Substitutions in a minibinder against YdeE

The target is YdeE from Devosia, a predicted transcriptional regulator with an AraC-type DNA-binding domain; our sequence may be just one domain of it.

Target sequence: MTGSEIETVSLDALTLVGLPVSGGWQDLPKIVPEGWRRLFAEADAVAALARKVDAYVGVSLAMEDGTFFEFVGQRVFGCKAAPAGLKLLHIPANNYRHRRHTGPLRAIAATFQTIYDDAEELGIPAGIFKLDFGYQADGTVTPHDLYIGIDPIAAPETH

Starting minibinder, 91 residues: MFFFFFPYFKGKTKEERKRWRRIQRIFTLLQLAALYEYFKDKMTEEDKKEGIEQMRKALDDFKNSNDGDDGKEAVKALRSLLKILYKYMIV

Modelled complex:
Amino acid sequence: MTGSEIETVSLDALTLVGLPVSGGWQDLPKIVPEGWRRLFAEADAVAALARKVDAYVGVSLAMEDGTFFEFVGQRVFGCKAAPAGLKLLHIPANNYRHRRHTGPLRAIAATFQTIYDDAEELGIPAGIFKLDFGYQADGTVTPHDLYIGIDPIAAPETH
Amino acid sequence: MFFFFFPYFKGKTKEERKRWRRIQRIFTLLQLAALYEYFKDKMTEEDKKEGIEQMRKALDDFKNSNDGDDGKEAVKALRSLLKILYKYMIV
């Protein structure tokens, strides 16, 4: 097995510093690795502008027609502006189905599929919004935490 | 092919998989509508009007489609809506 038990978790809103890398299916194998390389090269610049830096996060919004909206980023706290050449991405708080992936990077898609399989079995719609935590700037392979959004992104009922 | 994909659904019959796909598409509309509400105060008037139009198109397709062609025009509308909203997710 490539991961932990699947569970529902809540994540607070995320602020990421990074790069949008949008395109069709055929372009992603080229543009996504380049996006990561550019972002990793800016690690010191990001750290200089944020109160705290945290995990590297891949964001994927996949449409059925083969269009992908991707962002490669680093989670930050206390960061009001991105360094020149980078962007901020804001992701509202949400609930997710989560699985930790301990296999090779090439198997991450299969682990995401197991989260969708589980959600289908449970009767829980799982949307297009995917988060992938665990990339390392030095290329070290570590476990990844994979999340698929299961609620509307806007406000959970608070008032 | 890195790790980007659209999931396939494992319902036991063709009809079960079609129904589940329709449910997933409707859920995508709900997610994007919520995202619209989250960002609308930052949106231009043009983008707000276009976003509403795309949501209407998706809803109309869901209301008028049958199992045989459900959601195809909705998927196009949802992609257009997401393209607008993605601009506002990025600052």

The site spans a target helix bearing Phe112, Asp117 and Glu120, strands bearing Leu61, Phe69 and Phe71, and loops around Pro125 and Pro152. The binder meets it with an N-terminal loop, its first and third helices, and its tail. All structures and outcomes here come from a prediction model, and real binding may differ.

Every substitution is in the binder. We compare each mutant with the reference, the best design so far, beginning with the starting sequence.

1. We begin with Ile23→Asp, Tyr38→Phe and Ile90→Leu. On the target, Ile23 grazes Pro125, Tyr38 rests on Pro92, and Ile90 lies against Pro20, Phe71 and Lys87. The mutant underperforms in silico. Asp23 finds no steady partner, Phe38 keeps its proline contact, and Leu90 trades the target's Lys87 for Leu89. Packing also thins along the first helix, but we cannot single out a cause.

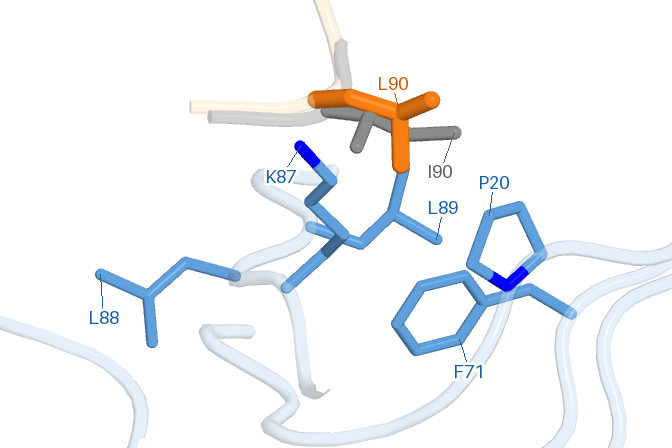
Ile90→Leu, with the old side chain gray, the new one orange, and target residues including Pro20, Phe71 and Lys87 blue. Dashes in these pictures mark polar contacts in a single prediction; the text counts only contacts that most of the models share.

2. Next come Phe9→Tyr, Gln31→Asp and Ile90→Met. Phe9 brushes the target's Glu120, Gln31 hydrogen-bonds to its Asp151 backbone, and Ile90 sits as before. The combination is predicted to be neutral. Tyr9 settles against that glutamate, Asp31 bonds instead to the target backbone at Ile128 and Ile153, and Met90 keeps isoleucine's partners. Comparable contacts seem to replace the old ones.

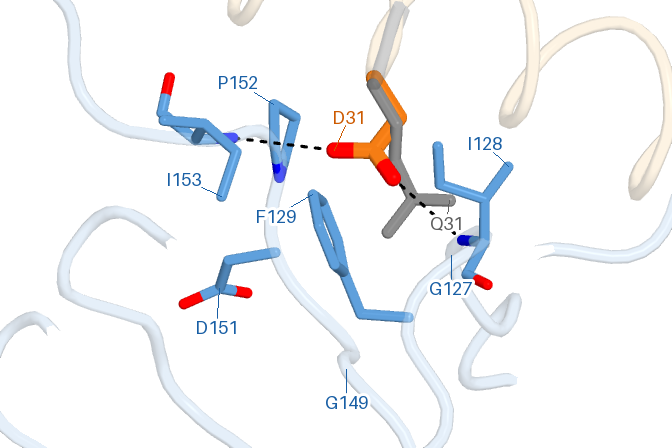
Gln31→Asp near target residues Ile128, Asp151 and Ile153.

3. Tyr86→His changes a third-helix residue that covers the target's Leu61 and Phe69 and hydrogen-bonds to its Glu70 backbone. The modelled interaction gets weaker. Histidine retains only the target's Phe69, which binder residues Leu82 and Lys83 no longer touch. The smaller, more polar ring probably covers this hydrophobic patch less well.

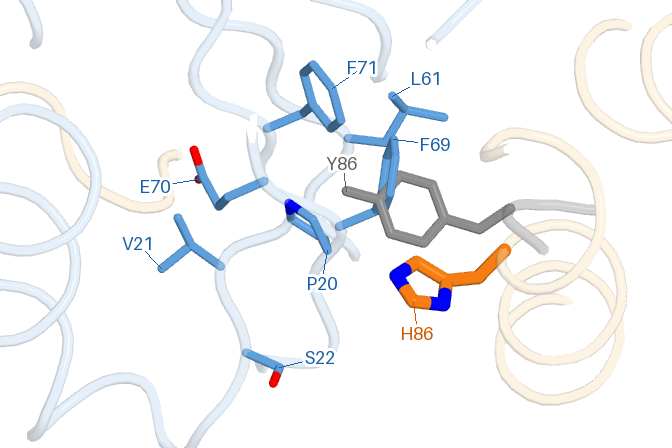
Tyr86→His with the target's Leu61, Phe69 and Glu70.

4. Now take Phe3→Tyr, in the N-terminal loop, where phenylalanine leans on the target's Ala109. The prediction is essentially unchanged. Tyrosine lies among target residues Gly58, Ser60, Phe112, Asp132 and Tyr135, so a longer list of neighbours need not mean a better design.

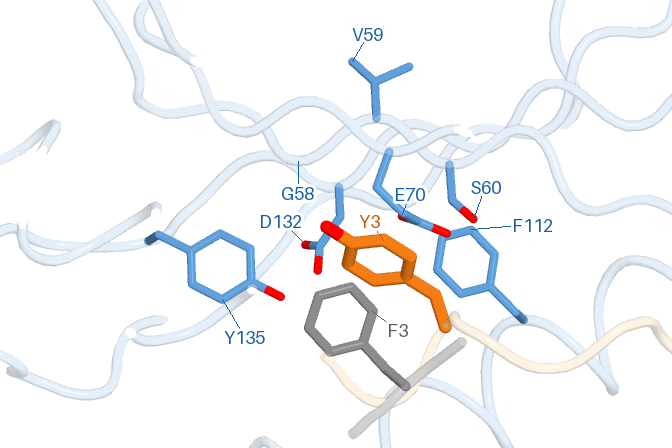
Phe3→Tyr beside the target's Ser60, Phe112, Asp132 and Tyr135.

5. This mutant combines Phe5→Ile, Phe6→His and Trp20→Asn. On the target, Phe5 contacts Ala109, Phe112, Gln113, Tyr116 and Lys130; Phe6 meets Met63 and Glu64; and Trp20 covers Glu120 and Gly123 through Pro125. It comes out far behind in the prediction. All three replacements merely skim the surface, and binder Lys8's predecessor Tyr8 loses its backbone hydrogen bond. Losing broad aromatic packing is the likely reason, though we cannot divide the cost among the three.

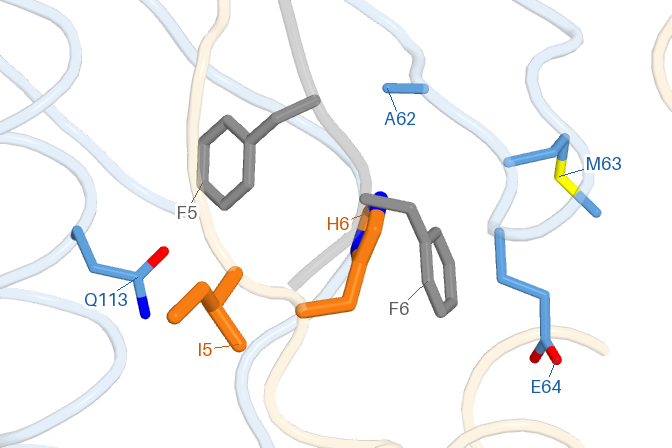
Phe5→Ile and Phe6→His near target residues Met63, Glu64 and Gln113, with the old binder overlaid on the new pose.

6. Consider Phe27→Leu. This first-helix ring bridges two target segments, Pro125 to Gly127 and Ile150 to Pro152. The substitution is expected to reduce affinity sharply. Leucine holds the first segment and loses the second, which suggests that hydrophobicity is insufficient without the reach to engage both.

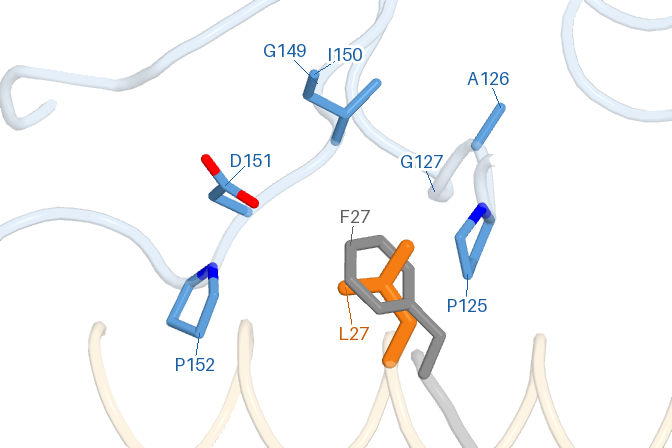
Phe27→Leu with the target's Pro125, Gly127, Ile150 and Pro152.

7. With Tyr86→Trp we return to the tyrosine that sits on the target's Leu61 and Phe69 and bonds to its Glu70 backbone. The modelled interaction gets stronger. Tryptophan gives up the hydrogen bond but keeps the packing and extends it to the target's Glu70, Phe71 and Leu89. Its larger ring system probably fills the patch better. This mutant becomes the reference.

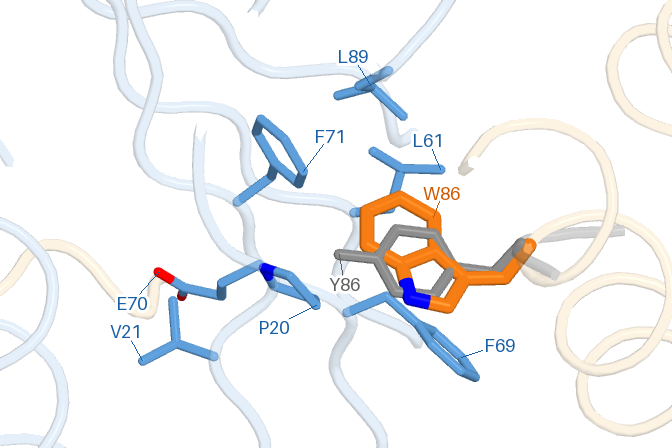
Tyr86→Trp among target residues Leu61, Phe69, Phe71 and Leu89.

8. To that we add Phe4→Ala, Tyr8→Lys and Lys10→Arg. Phe4 currently touches the target's Leu28, Tyr8 makes a backbone hydrogen bond with its Gln113, and Lys10 has a salt bridge to its Asp117 and a backbone bond with its Glu120. The set outperforms the reference in silico. Ala4 nestles against the target's Phe68 and Glu70, making a backbone bond with the latter, while Lys8 and Arg10 preserve the old interactions. Binder Met1, Phe2 and Phe3 gain the target's Leu105, Trp25 and Val59, respectively. Less bulk may let the loop lie closer, although no substitution is isolated. All three carry forward into the new reference.

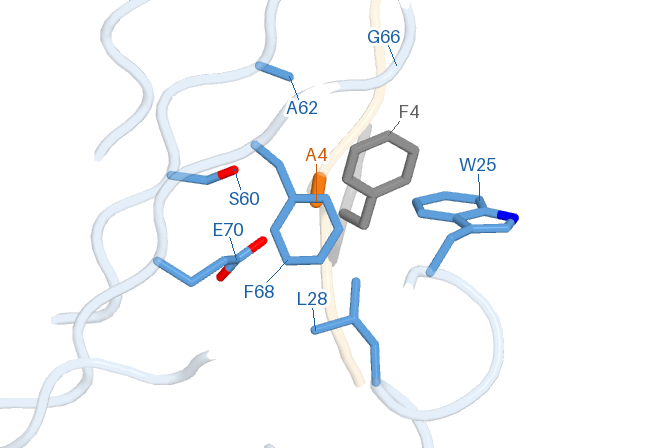
Phe4→Ala with the target's Leu28, Phe68 and Glu70.

9. Here we have Ile23→Val, Leu78→Asn and Trp86→Tyr. On the target, Ile23 now rests on Pro125, Leu78 grazes Met63, and Trp86 spans Phe69 through Phe71 and Leu89. Together they are predicted to be deleterious. Val23 and Asn78 behave like their predecessors, but Tyr86 reaches only the target's Phe69. The reversion is the natural suspect, given the earlier comparison of these two rings.

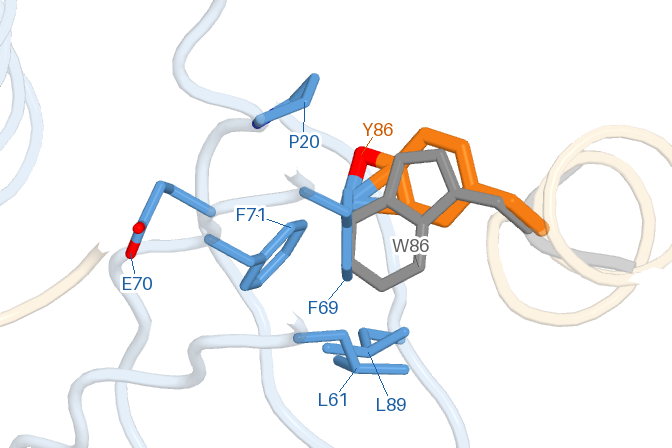
Trp86→Tyr near the target's Phe69, Phe71 and Leu89.

10. The substitutions are now Phe5→Arg, Phe27→His and Leu32→Ile. Phe5 lies against the target's Ala109, Phe112 and Lys130, Phe27 bridges its Pro125 and Ile150 segments, and Leu32 brushes its Ile128. The mutant comes out behind in the prediction. Arg5 keeps only an existing backbone bond with the target's Lys130. His27 touches the target's Pro125 and hydrogen-bonds to its Ile150 backbone, while Ile32 stays peripheral. Lost aromatic packing, perhaps chiefly at position 5, is a plausible cause.

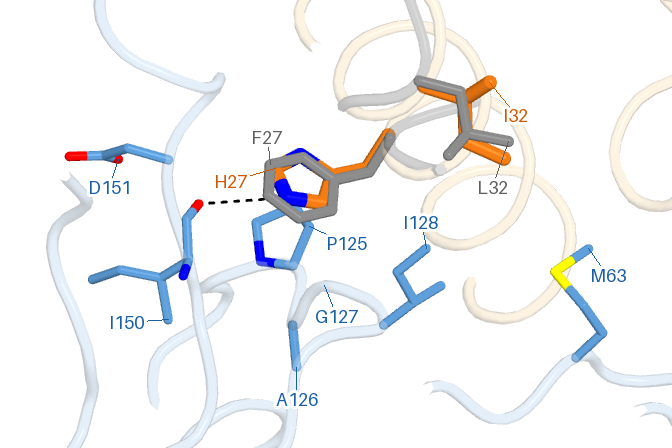
Phe27→His and Leu32→Ile with target residues Pro125, Ile128 and Ile150.

11. We turn to Leu32→Phe, Ala34→Met and Leu82→Ile. On the target, Leu32 skims Ile128, Ala34 meets Pro152 and Ile153, and Leu82 contacts Leu61, Met63 and Phe69. The modelled interaction holds steady. Phe32 presses on the target's Met63 and Ile128, Met34 finds no new partner, and Ile82 lets go of that same Met63. Gains and losses may cancel.

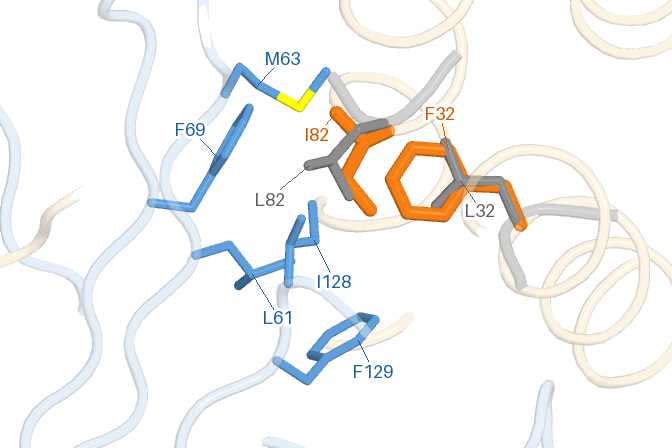
Leu82→Ile and Leu32→Phe around the target's Leu61, Met63, Phe69 and Ile128.

12. Next are Phe3→Leu, Phe27→Gln and Val75→Ile. Phe3 now sits among the target's Gly58 to Ser60, Phe112, Lys130 and Asp132; Phe27 spans its two segments; and Val75 touches its Glu64 and Asp65. The mutant draws level in silico. Leu3 keeps most of its packing and adds backbone bonds with the target's Ser60 and Lys130, and Ile75 keeps valine's partners. Gln27 touches the target's Pro125 and bonds to its Ile150 backbone. Unlike leucine, then, glutamine still links both segments, which may explain the tolerance, though the other substitutions could be compensating.

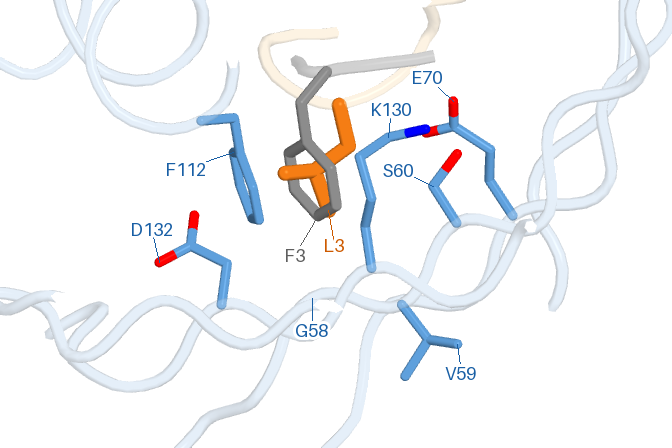
Phe3→Leu beside target residues Ser60, Phe112 and Lys130.

13. Arg10→Asp replaces the residue that pairs with the target's Asp117 and makes a backbone bond with its Glu120. This is expected to reduce affinity. Aspartate holds no steady contact, presumably because a short, negative side chain is repelled by this acidic face.

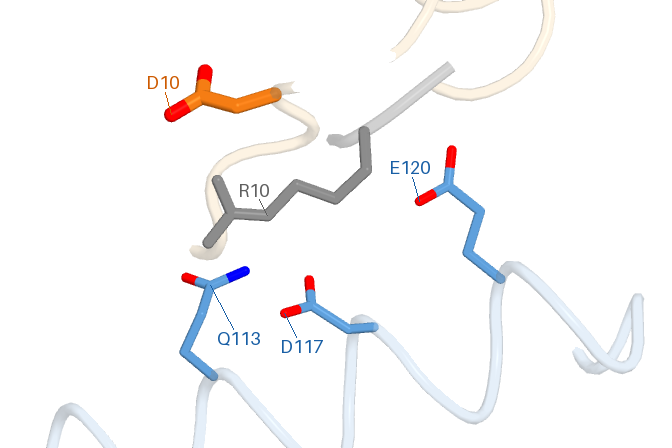
Arg10→Asp with the target's Gln113, Asp117 and Glu120.

14. Now come Tyr38→Trp, Arg79→Tyr and Trp86→Leu. On the target, Tyr38 touches Pro92 and Pro156, Arg79 pairs with Asp65 and rests on Thr67, and Trp86 covers the Phe69 patch. The modelled interaction weakens. Trp38 adds the target's Ala155, Tyr79 swaps the salt bridge for contact with its Met63, and Leu86 retains only its Phe69. Shrinking position 86 probably contributes, as may the lost charge pair.

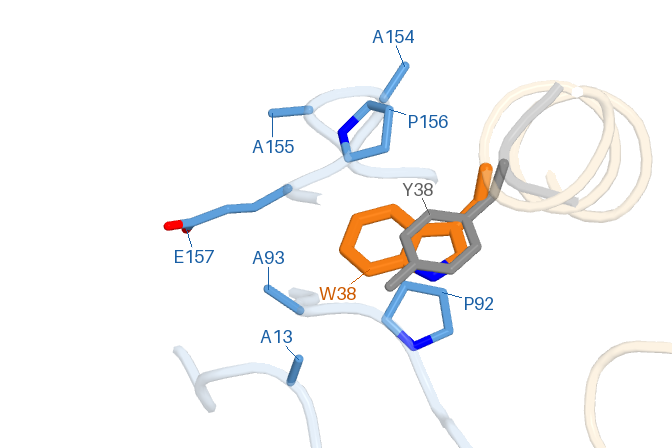
Tyr38→Trp near the target's Pro92, Ala155 and Pro156.

15. Phe2→Met alters a ring lying against the target's Trp25, Leu28, Pro29 and Val32. It is predicted to be neutral. Methionine keeps only the target's Leu28 and Pro29. These N-terminal contacts shift in many mutants, suggesting that they contribute little.

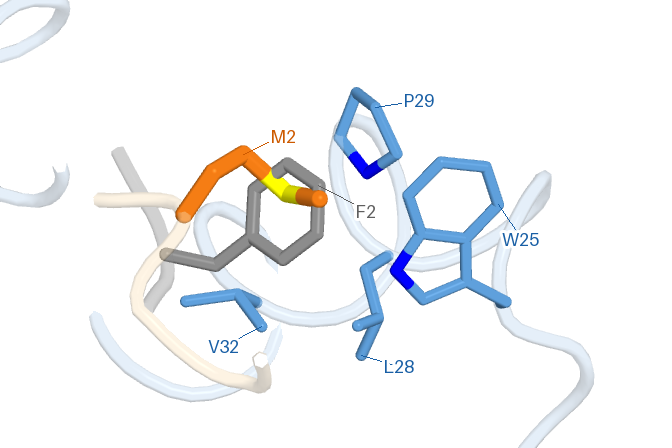
Phe2→Met with target residues Trp25, Leu28, Pro29 and Val32.

16. Take Lys8→Glu, Arg10→Lys and Arg21→Leu. Lys8 makes its backbone bond with the target's Gln113, while Arg10 and Arg21 form salt bridges to its Asp117 and Glu64, respectively. The mutant comes out even in the prediction. Glu8 keeps the backbone bond, Lys10 keeps the salt bridge, and Leu21 still touches the glutamate without pairing. Charge seems to matter little at positions 8 and 21.

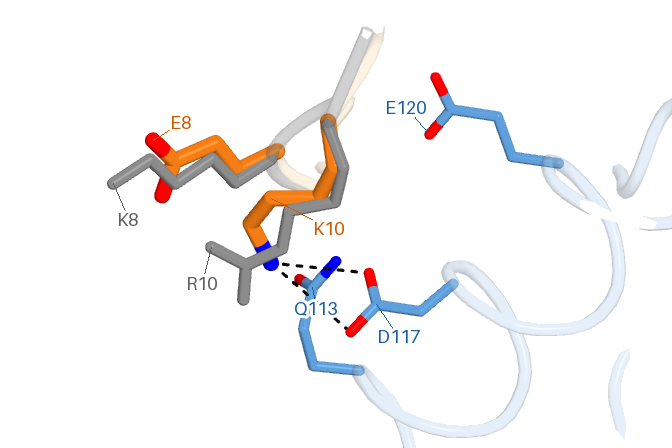
Arg10→Lys and Lys8→Glu beside the target's Gln113, Asp117 and Glu120.

17. Here Arg10→Lys accompanies Tyr38→His and Lys83→Ala. On the target, Arg10 engages Asp117 and Glu120, Tyr38 touches Pro92 and Pro156, and Lys83 rests on Phe69. Affinity is expected to stay about the same. Lys10 keeps both partners but lacks the salt bridge, His38 holds only the target's Pro92, and Ala83 still reaches its Phe69. Staying in contact may matter more at position 10 than an exact ion pair.

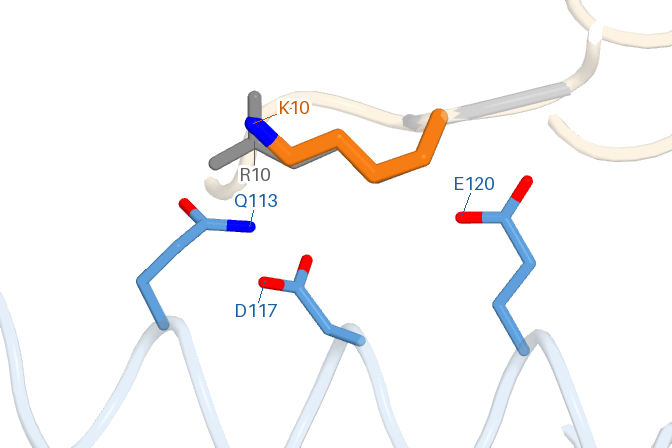
Arg10→Lys with the target's Asp117 and Glu120.

18. Leu35→Phe enlarges a first-helix residue that contacts the target's Pro92 and Ile153. The modelled interaction is much as before. Phenylalanine exchanges the target's Ile153 for Phe129, apparently an even trade of hydrophobic neighbours.

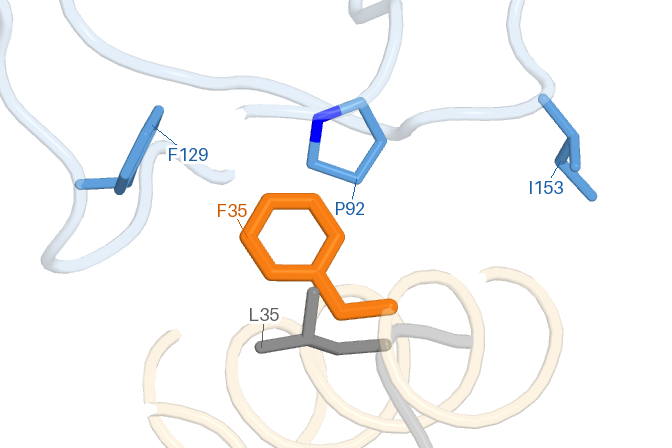
Leu35→Phe among target residues Pro92, Phe129 and Ile153.

The best design is mutant 8, carrying Phe4→Ala, Tyr8→Lys, Lys10→Arg and Tyr86→Trp. It outperforms the start in silico, and its interface is predicted with confidence.

Final sequence: MFFAFFPKFRGKTKEERKRWRRIQRIFTLLQLAALYEYFKDKMTEEDKKEGIEQMRKALDDFKNSNDGDDGKEAVKALRSLLKILWKYMIV

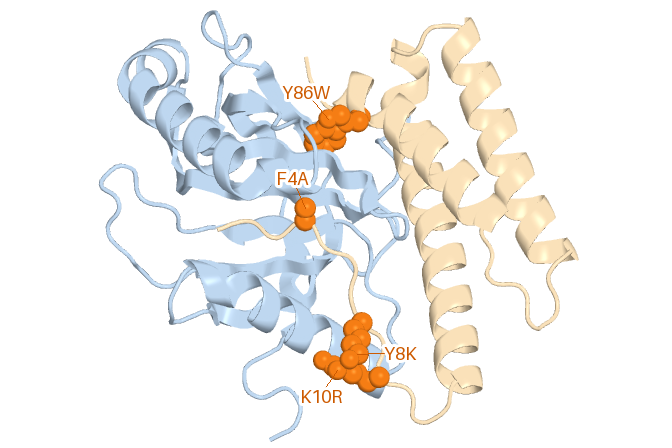
The final complex, with the target pale blue, the binder pale orange, and side chains that differ from the start as orange spheres.

So what does this target want? The predictions favor tryptophan at binder position 86, over the target's Phe69, Phe71 and Leu89. They favor a side chain at 27 that links the target's Pro125 and Ile150 segments: phenylalanine does so, and glutamine may. At 10 they favor arginine or lysine, facing the target's Asp117. Binder Phe5, Phe6 and Trp20 appear worth keeping, and alanine at 4 appears useful, although the evidence for these comes from combined substitutions. Binder positions 2, 3 and 35 accept other hydrophobic residues.

The predictions argue against smaller side chains at 86, leucine at 27, aspartate at 10, and stripping away the large rings at 5, 6 and 20 together.